# Antibody Fv substitutions against a Limnobacter ribonuclease P protein

An arginine at the very end of the target sequence lies against two heavy-chain loops of the starting antibody Fv. The target is the protein component of Limnobacter ribonuclease P, and most of the remaining site is helical.

Target: MAKTDRLMLHALFQDTPPQFGILIPKRLAKRAVDRNALKRLIRNACHDTLGNYQGKFLVRLSKPVKAVGHSDRAAWWTELQQLFSDLARRAPSQR

Starting Fv: VH: QVQLKESGPGLVQPSQTLSLTCTVSGFSLTRDNVNWVRQATGRGLEWMGGVWNLGNTLYNSALKSRLTITRDTSKSQVFLKMHSLQSEDTATYYCAREYVSLSNPRLALDAWGQGTTVTVSS VL: DIQMTQSPASLSASLGETVTIECRASEDAYFTVAWYQQKPGKSPQLLIYNAATLHTGVPSRFSGSGSGTQYSLKINSLQSEDVASYFCQHRRRGVYTFGGGTKLELK

The predicted pose of the binder on its target:
Amino acid sequence: MAKTDRLMLHALFQDTPPQFGILIPKRLAKRAVDRNALKRLIRNACHDTLGNYQGKFLVRLSKPVKAVGHSDRAAWWTELQQLFSDLARRAPSQR
Amino acid sequence: QVQLKESGPGLVQPSQTLSLTCTVSGFSLTRDNVNWVRQATGRGLEWMGGVWNLGNTLYNSALKSRLTITRDTSKSQVFLKMHSLQSEDTATYYCAREYVSLSNPRLALDAWGQGTTVTVSS
Amino acid sequence: DIQMTQSPASLSASLGETVTIECRASEDAYFTVAWYQQKPGKSPQLLIYNAATLHTGVPSRFSGSGSGTQYSLKINSLQSEDVASYFCQHRRRGVYTFGGGTKLELK
């Protein structure tokens, strides 16, 4: 399991096409617009990076989020790259 | 040292099928992605399609109906086959690698072949 | 697909000048923008990926910046070997989209 300040990534590397799940609990992101913005950003990042790896992957929000506006998206994208880097350390057979 | 080299016929006639080979060294086709990009003289770059490290393929929608990309991982070769050539298919054809990384994804073509020029004329 | 609109189409500058090339994405590119240099008669070469990360061996006079839909390539202290065409690129879900290119010439 990989983690950053606000995200967790559960990975099962296995001989299946990549499958991505996203869990954003309503109690951590109250507004639907923010949940949807974060889901889209996570899905794009997963497809672009994890799409080269076989297995099942679940990204989960682990801390409260007040808003996900246009100005916040750069920071979220960076945090997702940090999350994937942490996964790489925990899965040494991957690069 | 990462290298890619395109090979194939330089001159083909309209309606014929183009067959190109990309021979790679310094990386494995099962670890990294390979893409085909073409460039007509004095024109921009057009992505044609690619084969990913897992063997799946993806194509430019404008070319998909006549384009097939395959590979032979044991020979370190990627193949491009495009049917029904016309004069507008005259271009330099490149194969290029995307380094696959979980920790530092490039999302870019970080190594290119020298290109092979294909002229479609009667 | 995301469209990449590159400007200017051509540019003339003197040695030692700083030049900037712009690339606009039709939607948010999330820093997933690369820049390529293509010298006359040669294949393209990667300069910058992830908007601002210099590829190995690229001189530090090249820099990239931007966010959202607006991205830039900057060349400080122009050298004669920088005469080339420059292309921006975005990649989403395995699909590559290139800008139309900028031809850089010396005055």
């Amino acid at each position: 399991m990989a983690k950053t300040d606000r995200l967790m990534l559960h990975a099962l590397f296995q001989d299946t096409p990549p499958q991505f799940g996203i869990l954003i609990p309503k109690r951590l992101a109250k507004r639907a617009v923010d949940r949807n913005a974060l889901k889209r950003l996570i899905r794009n990042a997963c497809h672009d990076t994890l799409g080269n790896y076989q297995g099942k992957f679940l990204v989960r929000l682990s801390k409260p989020v007040k808003a996900v506006g246009h100005s916040d998206r750069a920071a979220w994208w960076t945090e997702l790259q940090q999350l994937f880097s942490d996964l790489a350390r925990r899965a040494p057979s991957q690069r | 040292q990462v290298q890619l080299k395109e090979s194939g016929p330089g001159l083909v006639q309209p309606s014929q099928t183009l067959s190109l080979t990309c021979t790679v060294s310094g990386f494995s086709l099962t670890r990294d992605n390979v893409n085909w990009v073409r460039q007509a003289t004095g024109r921009g770059l057009e992505w044609m399609g690619g084969v990913w490290n897992l063997g799946n393929t993806l194509y430019n929608s404008a070319l998909k109906s006549r384009l097939t990309i395959t590979r032979d991982t044991s020979k370190s070769q990627v193949f491009l086959k495009m049917h029904s050539l016309q004069s507008e298919d005259t271009a330099t054809y490149y194969c290029a690698r995307e380094y696959v990384s979980l920790s530092n994804p490039r999302l870019a073509l970080d190594a290119w072949g020298q290109g092979t020029t294909v002229t479609v004329s009667s | 697909d995301i469209q990449m609109t590159q400007s200017p189409a051509s540019l003339s500058a003197s040695l030692g000048e700083t030049v900037t090339i712009e690339c606009r994405a039709s939607e948010d590119a999330y820093f997933t923008v690369a820049w390529y240099q293509q010298k006359p008669g040669k294949s393209p070469q990667l300069l910058i990926y992830n908007a601002a990360t210099l590829h190995t061996g690229v001189p530090s006079r090249f820099s990239g910046s931007g966010s959202g839909t607006q991205y830039s390539l900057k060349i400080n202290s122009l050298q004669s070997e920088d005469v080339a065409s420059y292309f921006c690129q975005h990649r989403r879900r395995g699909v590559y989209t290139f800008g139309g290119g900028t031809k850089l010439e010396l005055k």

All structures and effects on binding are computed rather than measured. Binder residues carry H: (heavy) or L: (light), and target residues have no prefix. Numbering is sequential along each chain. Each candidate is built from, and compared with, the best design so far, called the incumbent.

## H:p.Asn33Thr + H:p.Leu102Asn

Scoring of this pair places its predicted binding far below that of the starting design. Originally, H:Asn33 in CDR-H1 hydrogen-bonds to Asn52, while H:Leu102 in CDR-H3 nestles among Tyr53, Phe84, Leu87 and Ala88. Polar asparagine plausibly suits that hydrophobic patch poorly, but the candidate cannot be placed reliably, and the two effects are inseparable.

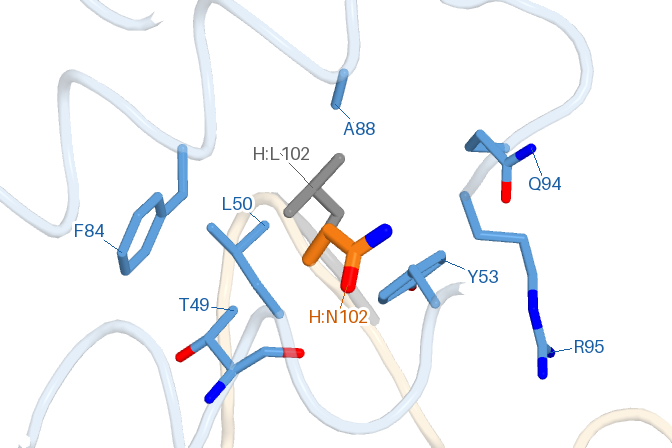
H:p.Leu102Asn is overlaid on the earlier pose near Tyr53, Phe84 and Ala88, with the old side chain gray, the new one orange and target residues blue. In every panel, a dashed line is a polar contact in that particular model; some don't hold up in repeat predictions, and the text doesn't count them.

## H:p.Asn33Asp + L:p.Gly94Ser

With these substitutions, modelled binding appears greatly diminished. Aspartate puts a negative charge where H:Asn33 offers Asn52 a neutral amide, and serine adds a side chain where L:Gly94 in CDR-L3 grazes Asp48. No dependable pose emerges to show which matters.

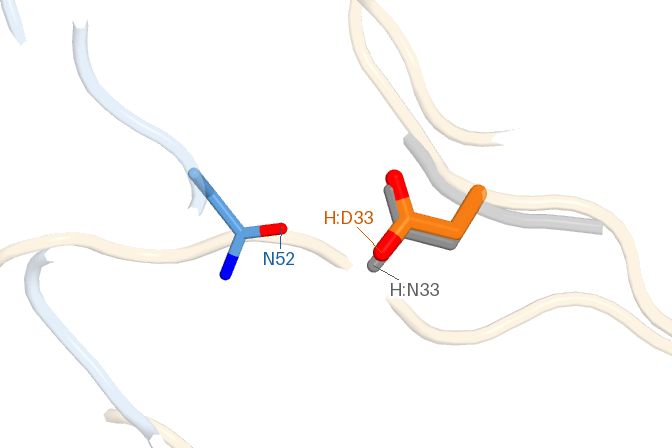
H:p.Asn33Asp is overlaid on the earlier pose beside Asn52.

## H:p.Leu102Phe + L:p.Tyr30Gln

In this candidate, predicted recognition of the target is much poorer. Phenylalanine stays hydrophobic but may crowd the patch around H:Leu102. Glutamine removes the CDR-L1 ring that rests against Leu41, Arg73 and Trp77. Either could be responsible, and the new contacts are uncertain.

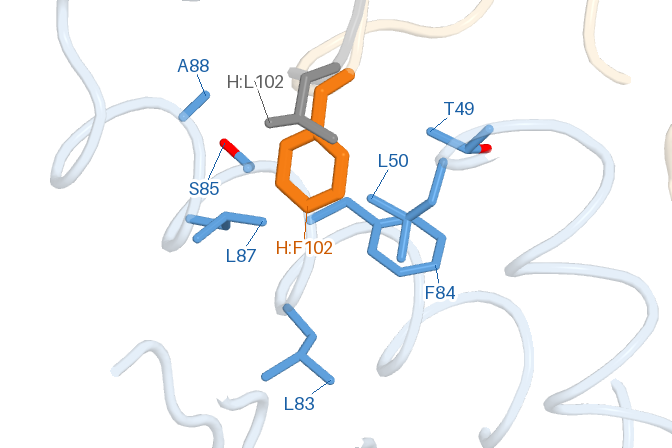
H:p.Leu102Phe is overlaid on the earlier pose near Phe84, Leu87 and Ala88.

## L:p.Arg91Tyr

For L:p.Arg91Tyr, the computed consequence is that binding worsens sharply. L:Arg91 in CDR-L3 forms a salt bridge with Asp48, which a neutral aromatic ring cannot reproduce. That loss may be why the complex has no well-defined arrangement.

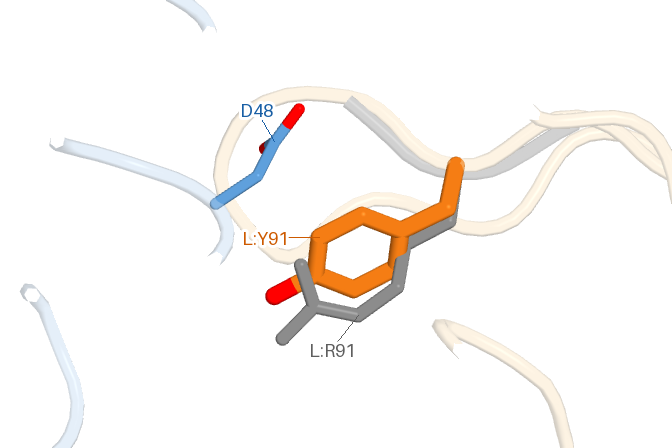
L:p.Arg91Tyr is overlaid on the earlier pose beside Asp48.

## H:p.Tyr99Pro + L:p.Arg91Glu

Given this pair, the model expects severely diminished binding. Proline removes the H:Tyr99 ring that lies against Arg95 and constrains the CDR-H3 backbone, while glutamate would confront Asp48 with a like charge. Both are plausible liabilities, although no trustworthy pose is available to check them.

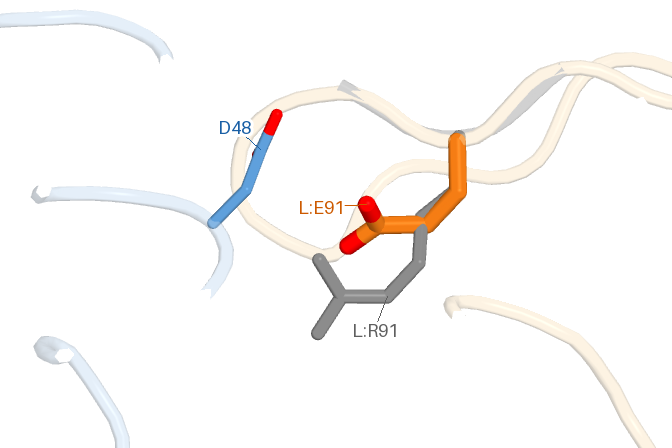
L:p.Arg91Glu is overlaid on the earlier pose beside Asp48.

## L:p.Arg91Gly

In this model, L:p.Arg91Gly leaves the Fv far worse at binding. Glycine deletes the side chain that pairs with Asp48, and the placement becomes unreliable. Since bulky tyrosine fares similarly, the loss of arginine's charge and hydrogen-bond donors is a likelier cause than crowding.

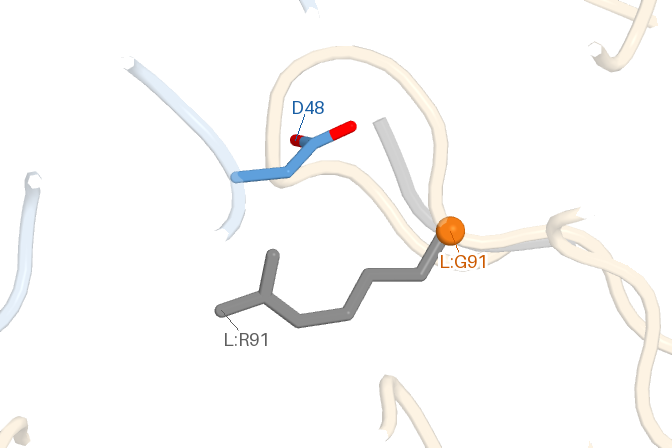
L:p.Arg91Gly is overlaid on the earlier pose beside Asp48.

## H:p.Tyr99Phe + H:p.Leu102Asn

Scoring puts this candidate far below the incumbent in predicted binding. Phenylalanine keeps a ring for Arg95 and drops only the hydroxyl, whereas asparagine again brings an amide to the hydrophobic patch. Suspicion falls on asparagine, but it is not isolated and the pose is unresolved.

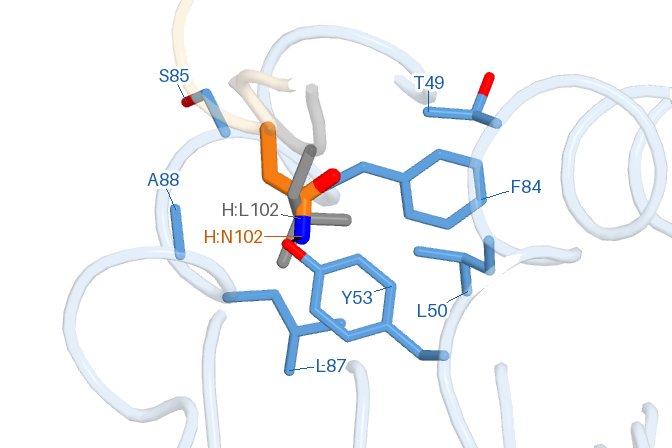
H:p.Leu102Asn is shown with Tyr53, Phe84, Leu87 and Ala88.

## H:p.Arg31Ser

In the presence of H:p.Arg31Ser, predicted binding appears enhanced. H:Arg31 in CDR-H1 holds a positive charge close to Arg95. Serine removes that charge, and its backbone hydrogen-bonds to Arg95, so relief of repulsion probably contributes. This candidate replaces the starting design as incumbent.

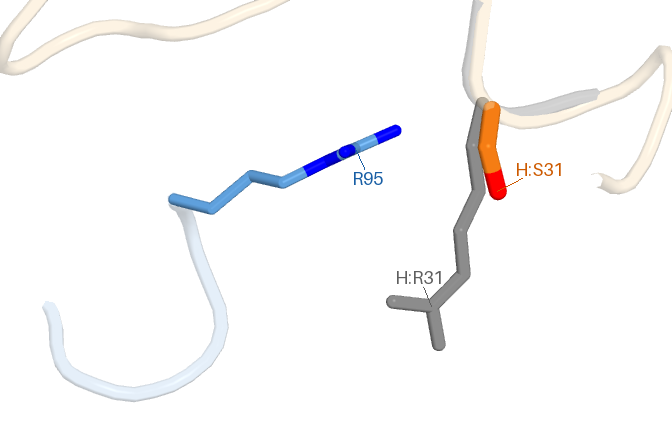
H:p.Arg31Ser is shown with Arg95.

## H:p.Leu54Val + L:p.Arg92Tyr

In this variant, modelled recognition is much poorer. H:Leu54 in CDR-H2 touches Asn52, Tyr53 and Gln54. The shorter valine no longer reaches Asn52, and H:Asn53 loses a hydrogen bond to that residue. L:Tyr92 packs against and hydrogen-bonds to Asn44, which arginine only skims. The losses at Asn52 may outweigh this gain, though the contacts hardly explain so large a drop.

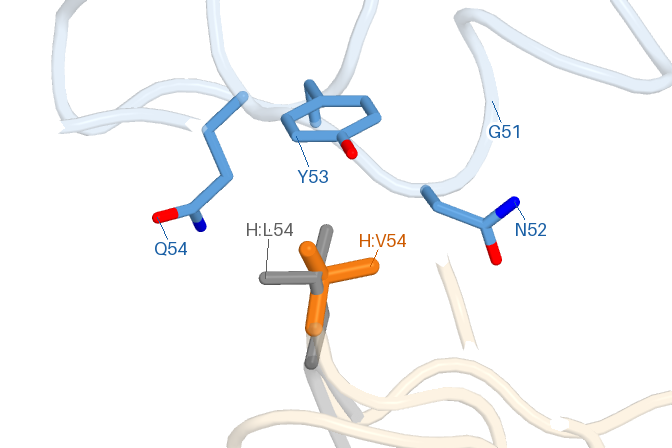
H:p.Leu54Val is shown with Asn52, Tyr53 and Gln54.

## H:p.Leu102Pro

The predicted consequence of H:p.Leu102Pro is much weaker binding. Besides filling the hydrophobic patch, H:Leu102 makes backbone hydrogen bonds with Tyr53 and Arg95. Proline has less reach, lacks a backbone NH and may distort the loop, although no reliable pose confirms this.

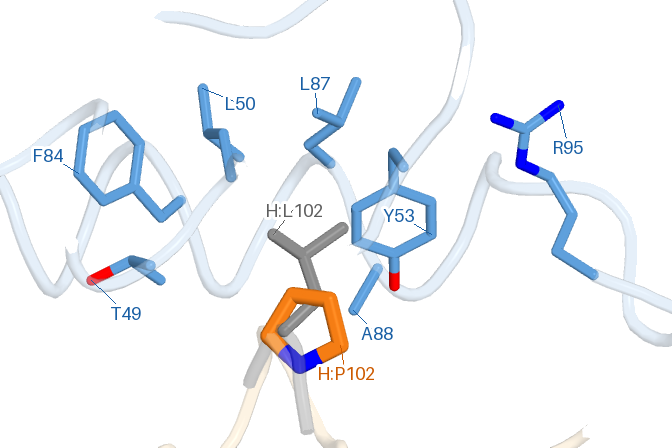
H:p.Leu102Pro is shown with Tyr53, Phe84, Leu87 and Arg95.

## H:p.Trp52Arg

Given H:p.Trp52Arg, the model expects improved binding. The CDR-H2 tryptophan lies against Gly51 and Asn52, whereas arginine hydrogen-bonds to Asn52, suggesting that a flexible donor suits this polar helix end. Elsewhere, L:Asn50 gains contact with Trp77 and L:Arg91 bonds to the Asp48 backbone, while H:Asn53 loses a bond to Asn52 and L:Tyr30 stops packing against Trp77. The candidate becomes the incumbent.

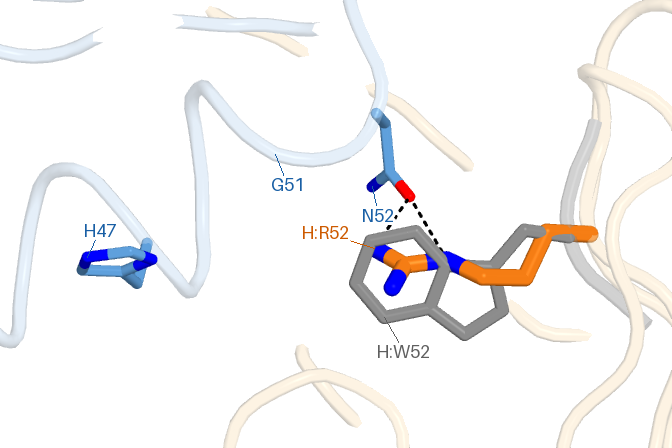
H:p.Trp52Arg is shown with His47, Gly51 and Asn52.

## H:p.Leu54Glu + H:p.Val100Phe

In this model, the pair leaves the Fv worse at binding. Glutamate gives up leucine's contacts with Asn52, Tyr53 and Gln54 and finds no lasting partner. H:Phe100 in CDR-H3 keeps valine's contacts with Asn52, Tyr53 and Arg95. Packing against Phe84 and Trp77 returns elsewhere, but hydrogen bonds disappear from H:Asn33 and H:Asn53 to Asn52, and from H:Leu102 to Tyr53. Either substitution could disturb this network.

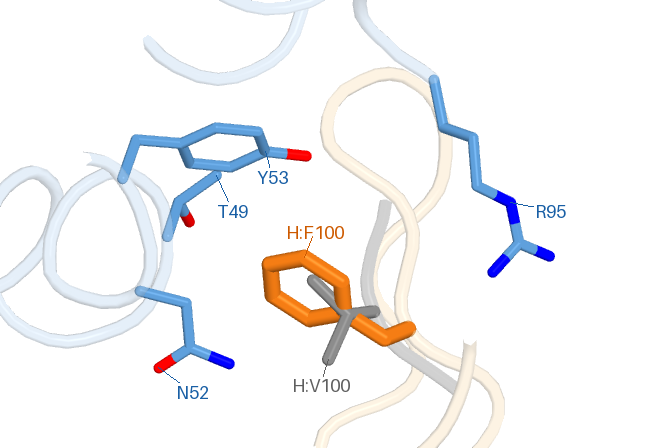
H:p.Val100Phe is shown with Asn52, Tyr53 and Arg95.

## H:p.Leu54Ser + L:p.Phe31Trp

Scoring places this pair above the incumbent in predicted binding. Serine retains only the Gln54 contact. In CDR-L1, tryptophan meets Arg73, Ala74 and Trp77 as phenylalanine does, perhaps covering them more fully. H:Arg52 shifts its hydrogen bond to the Gly51 backbone, and H:Glu98 gains one to Asn52. L:Tyr30 leaves Arg73 and trades its backbone bond to Trp77 for packing. Neither substitution can be credited alone, and both carry forward.

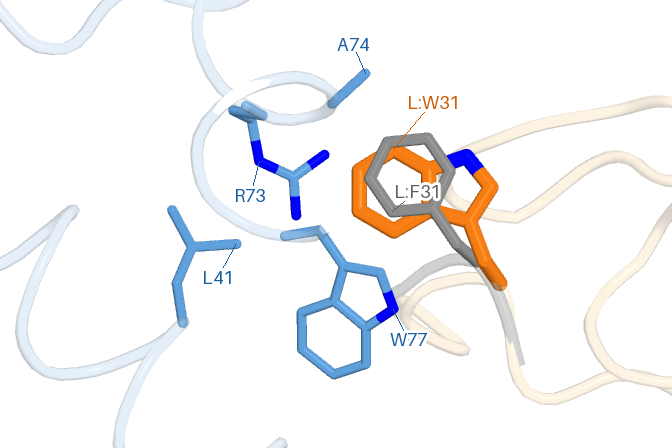
L:p.Phe31Trp is shown with Arg73, Ala74 and Trp77.

## L:p.Arg91Pro

With L:p.Arg91Pro, computed binding appears diminished. In the incumbent, L:Arg91 hydrogen-bonds to Asn52 and the Asp48 backbone. Proline merely brushes Asp48, and the bond from H:Glu98 to Asn52 also disappears. Arginine therefore seems useful as a donor as well as a charge.

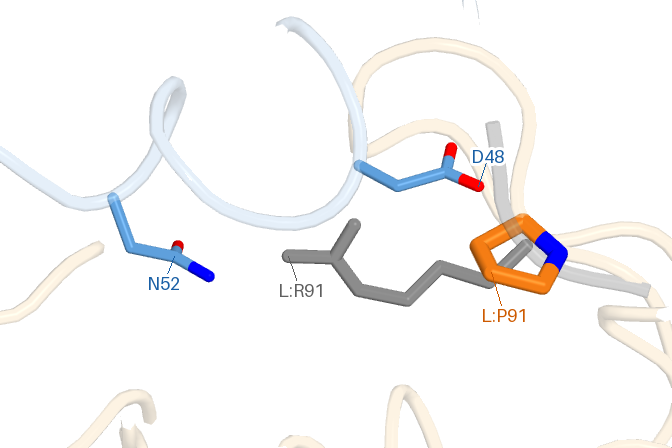
L:p.Arg91Pro is shown with Asp48 and Asn52.

## H:p.Ser54Thr

In the H:p.Ser54Thr candidate, predicted recognition is essentially unchanged. Threonine adds a methyl group and touches Gln54 as serine does. Asp48 gains a salt bridge with L:Arg91 and a bond to the L:Arg93 backbone but loses its bond to L:Thr32, changes that may offset one another. The incumbent keeps serine.

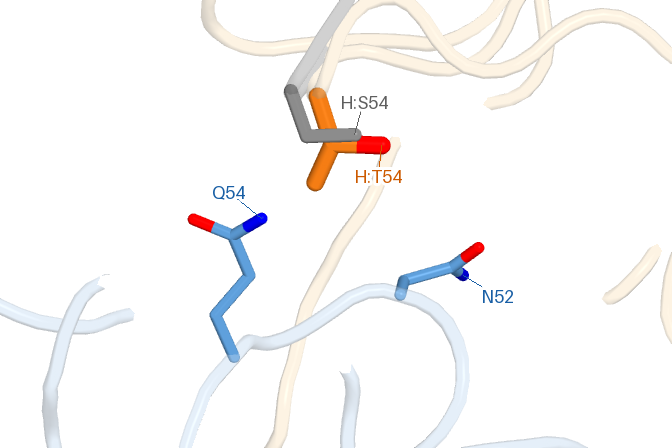
H:p.Ser54Thr is shown with Asn52 and Gln54.

## H:p.Arg31Ser + H:p.Trp52Arg + H:p.Leu54Ser + L:p.Phe31Trp

The best design overall carries these four substitutions. Its predicted binding is far better than that of the starting Fv, and its interface is modelled with confidence.

Final Fv: VH: QVQLKESGPGLVQPSQTLSLTCTVSGFSLTSDNVNWVRQATGRGLEWMGGVRNSGNTLYNSALKSRLTITRDTSKSQVFLKMHSLQSEDTATYYCAREYVSLSNPRLALDAWGQGTTVTVSS VL: DIQMTQSPASLSASLGETVTIECRASEDAYWTVAWYQQKPGKSPQLLIYNAATLHTGVPSRFSGSGSGTQYSLKINSLQSEDVASYFCQHRRRGVYTFGGGTKLELK

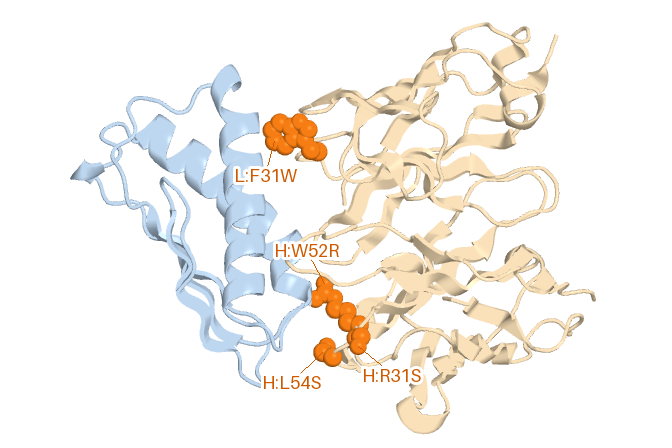
The final complex is shown with the target pale blue, the binder pale orange and the side chains that differ from the start as orange spheres.

## What the predictions favor

Around Arg95, the predictions favor small, neutral H:Ser31 beside the salt-bridging H:Asp32. Along Asp48, Gly51 and Asn52, they favor long hydrogen-bond donors, L:Arg91 and H:Arg52, within a polar network that includes H:Asn33, H:Glu98 and L:Thr32. The serine and both arginines are supported by single substitutions.

The patch formed by Tyr53, Leu87 and Ala88 appears to suit aliphatic H:Leu102, and the Trp77 surface accommodates aromatic L:Tyr30 and L:Trp31. Serine and threonine serve about equally at H:54. Much of the evidence at these positions comes from paired substitutions and is less certain.

The predictions argue against a positive charge at H:31, proline at H:102, replacement of L:Arg91 and, more tentatively, changes that remove hydrogen bonds to Asn52 without supplying new ones.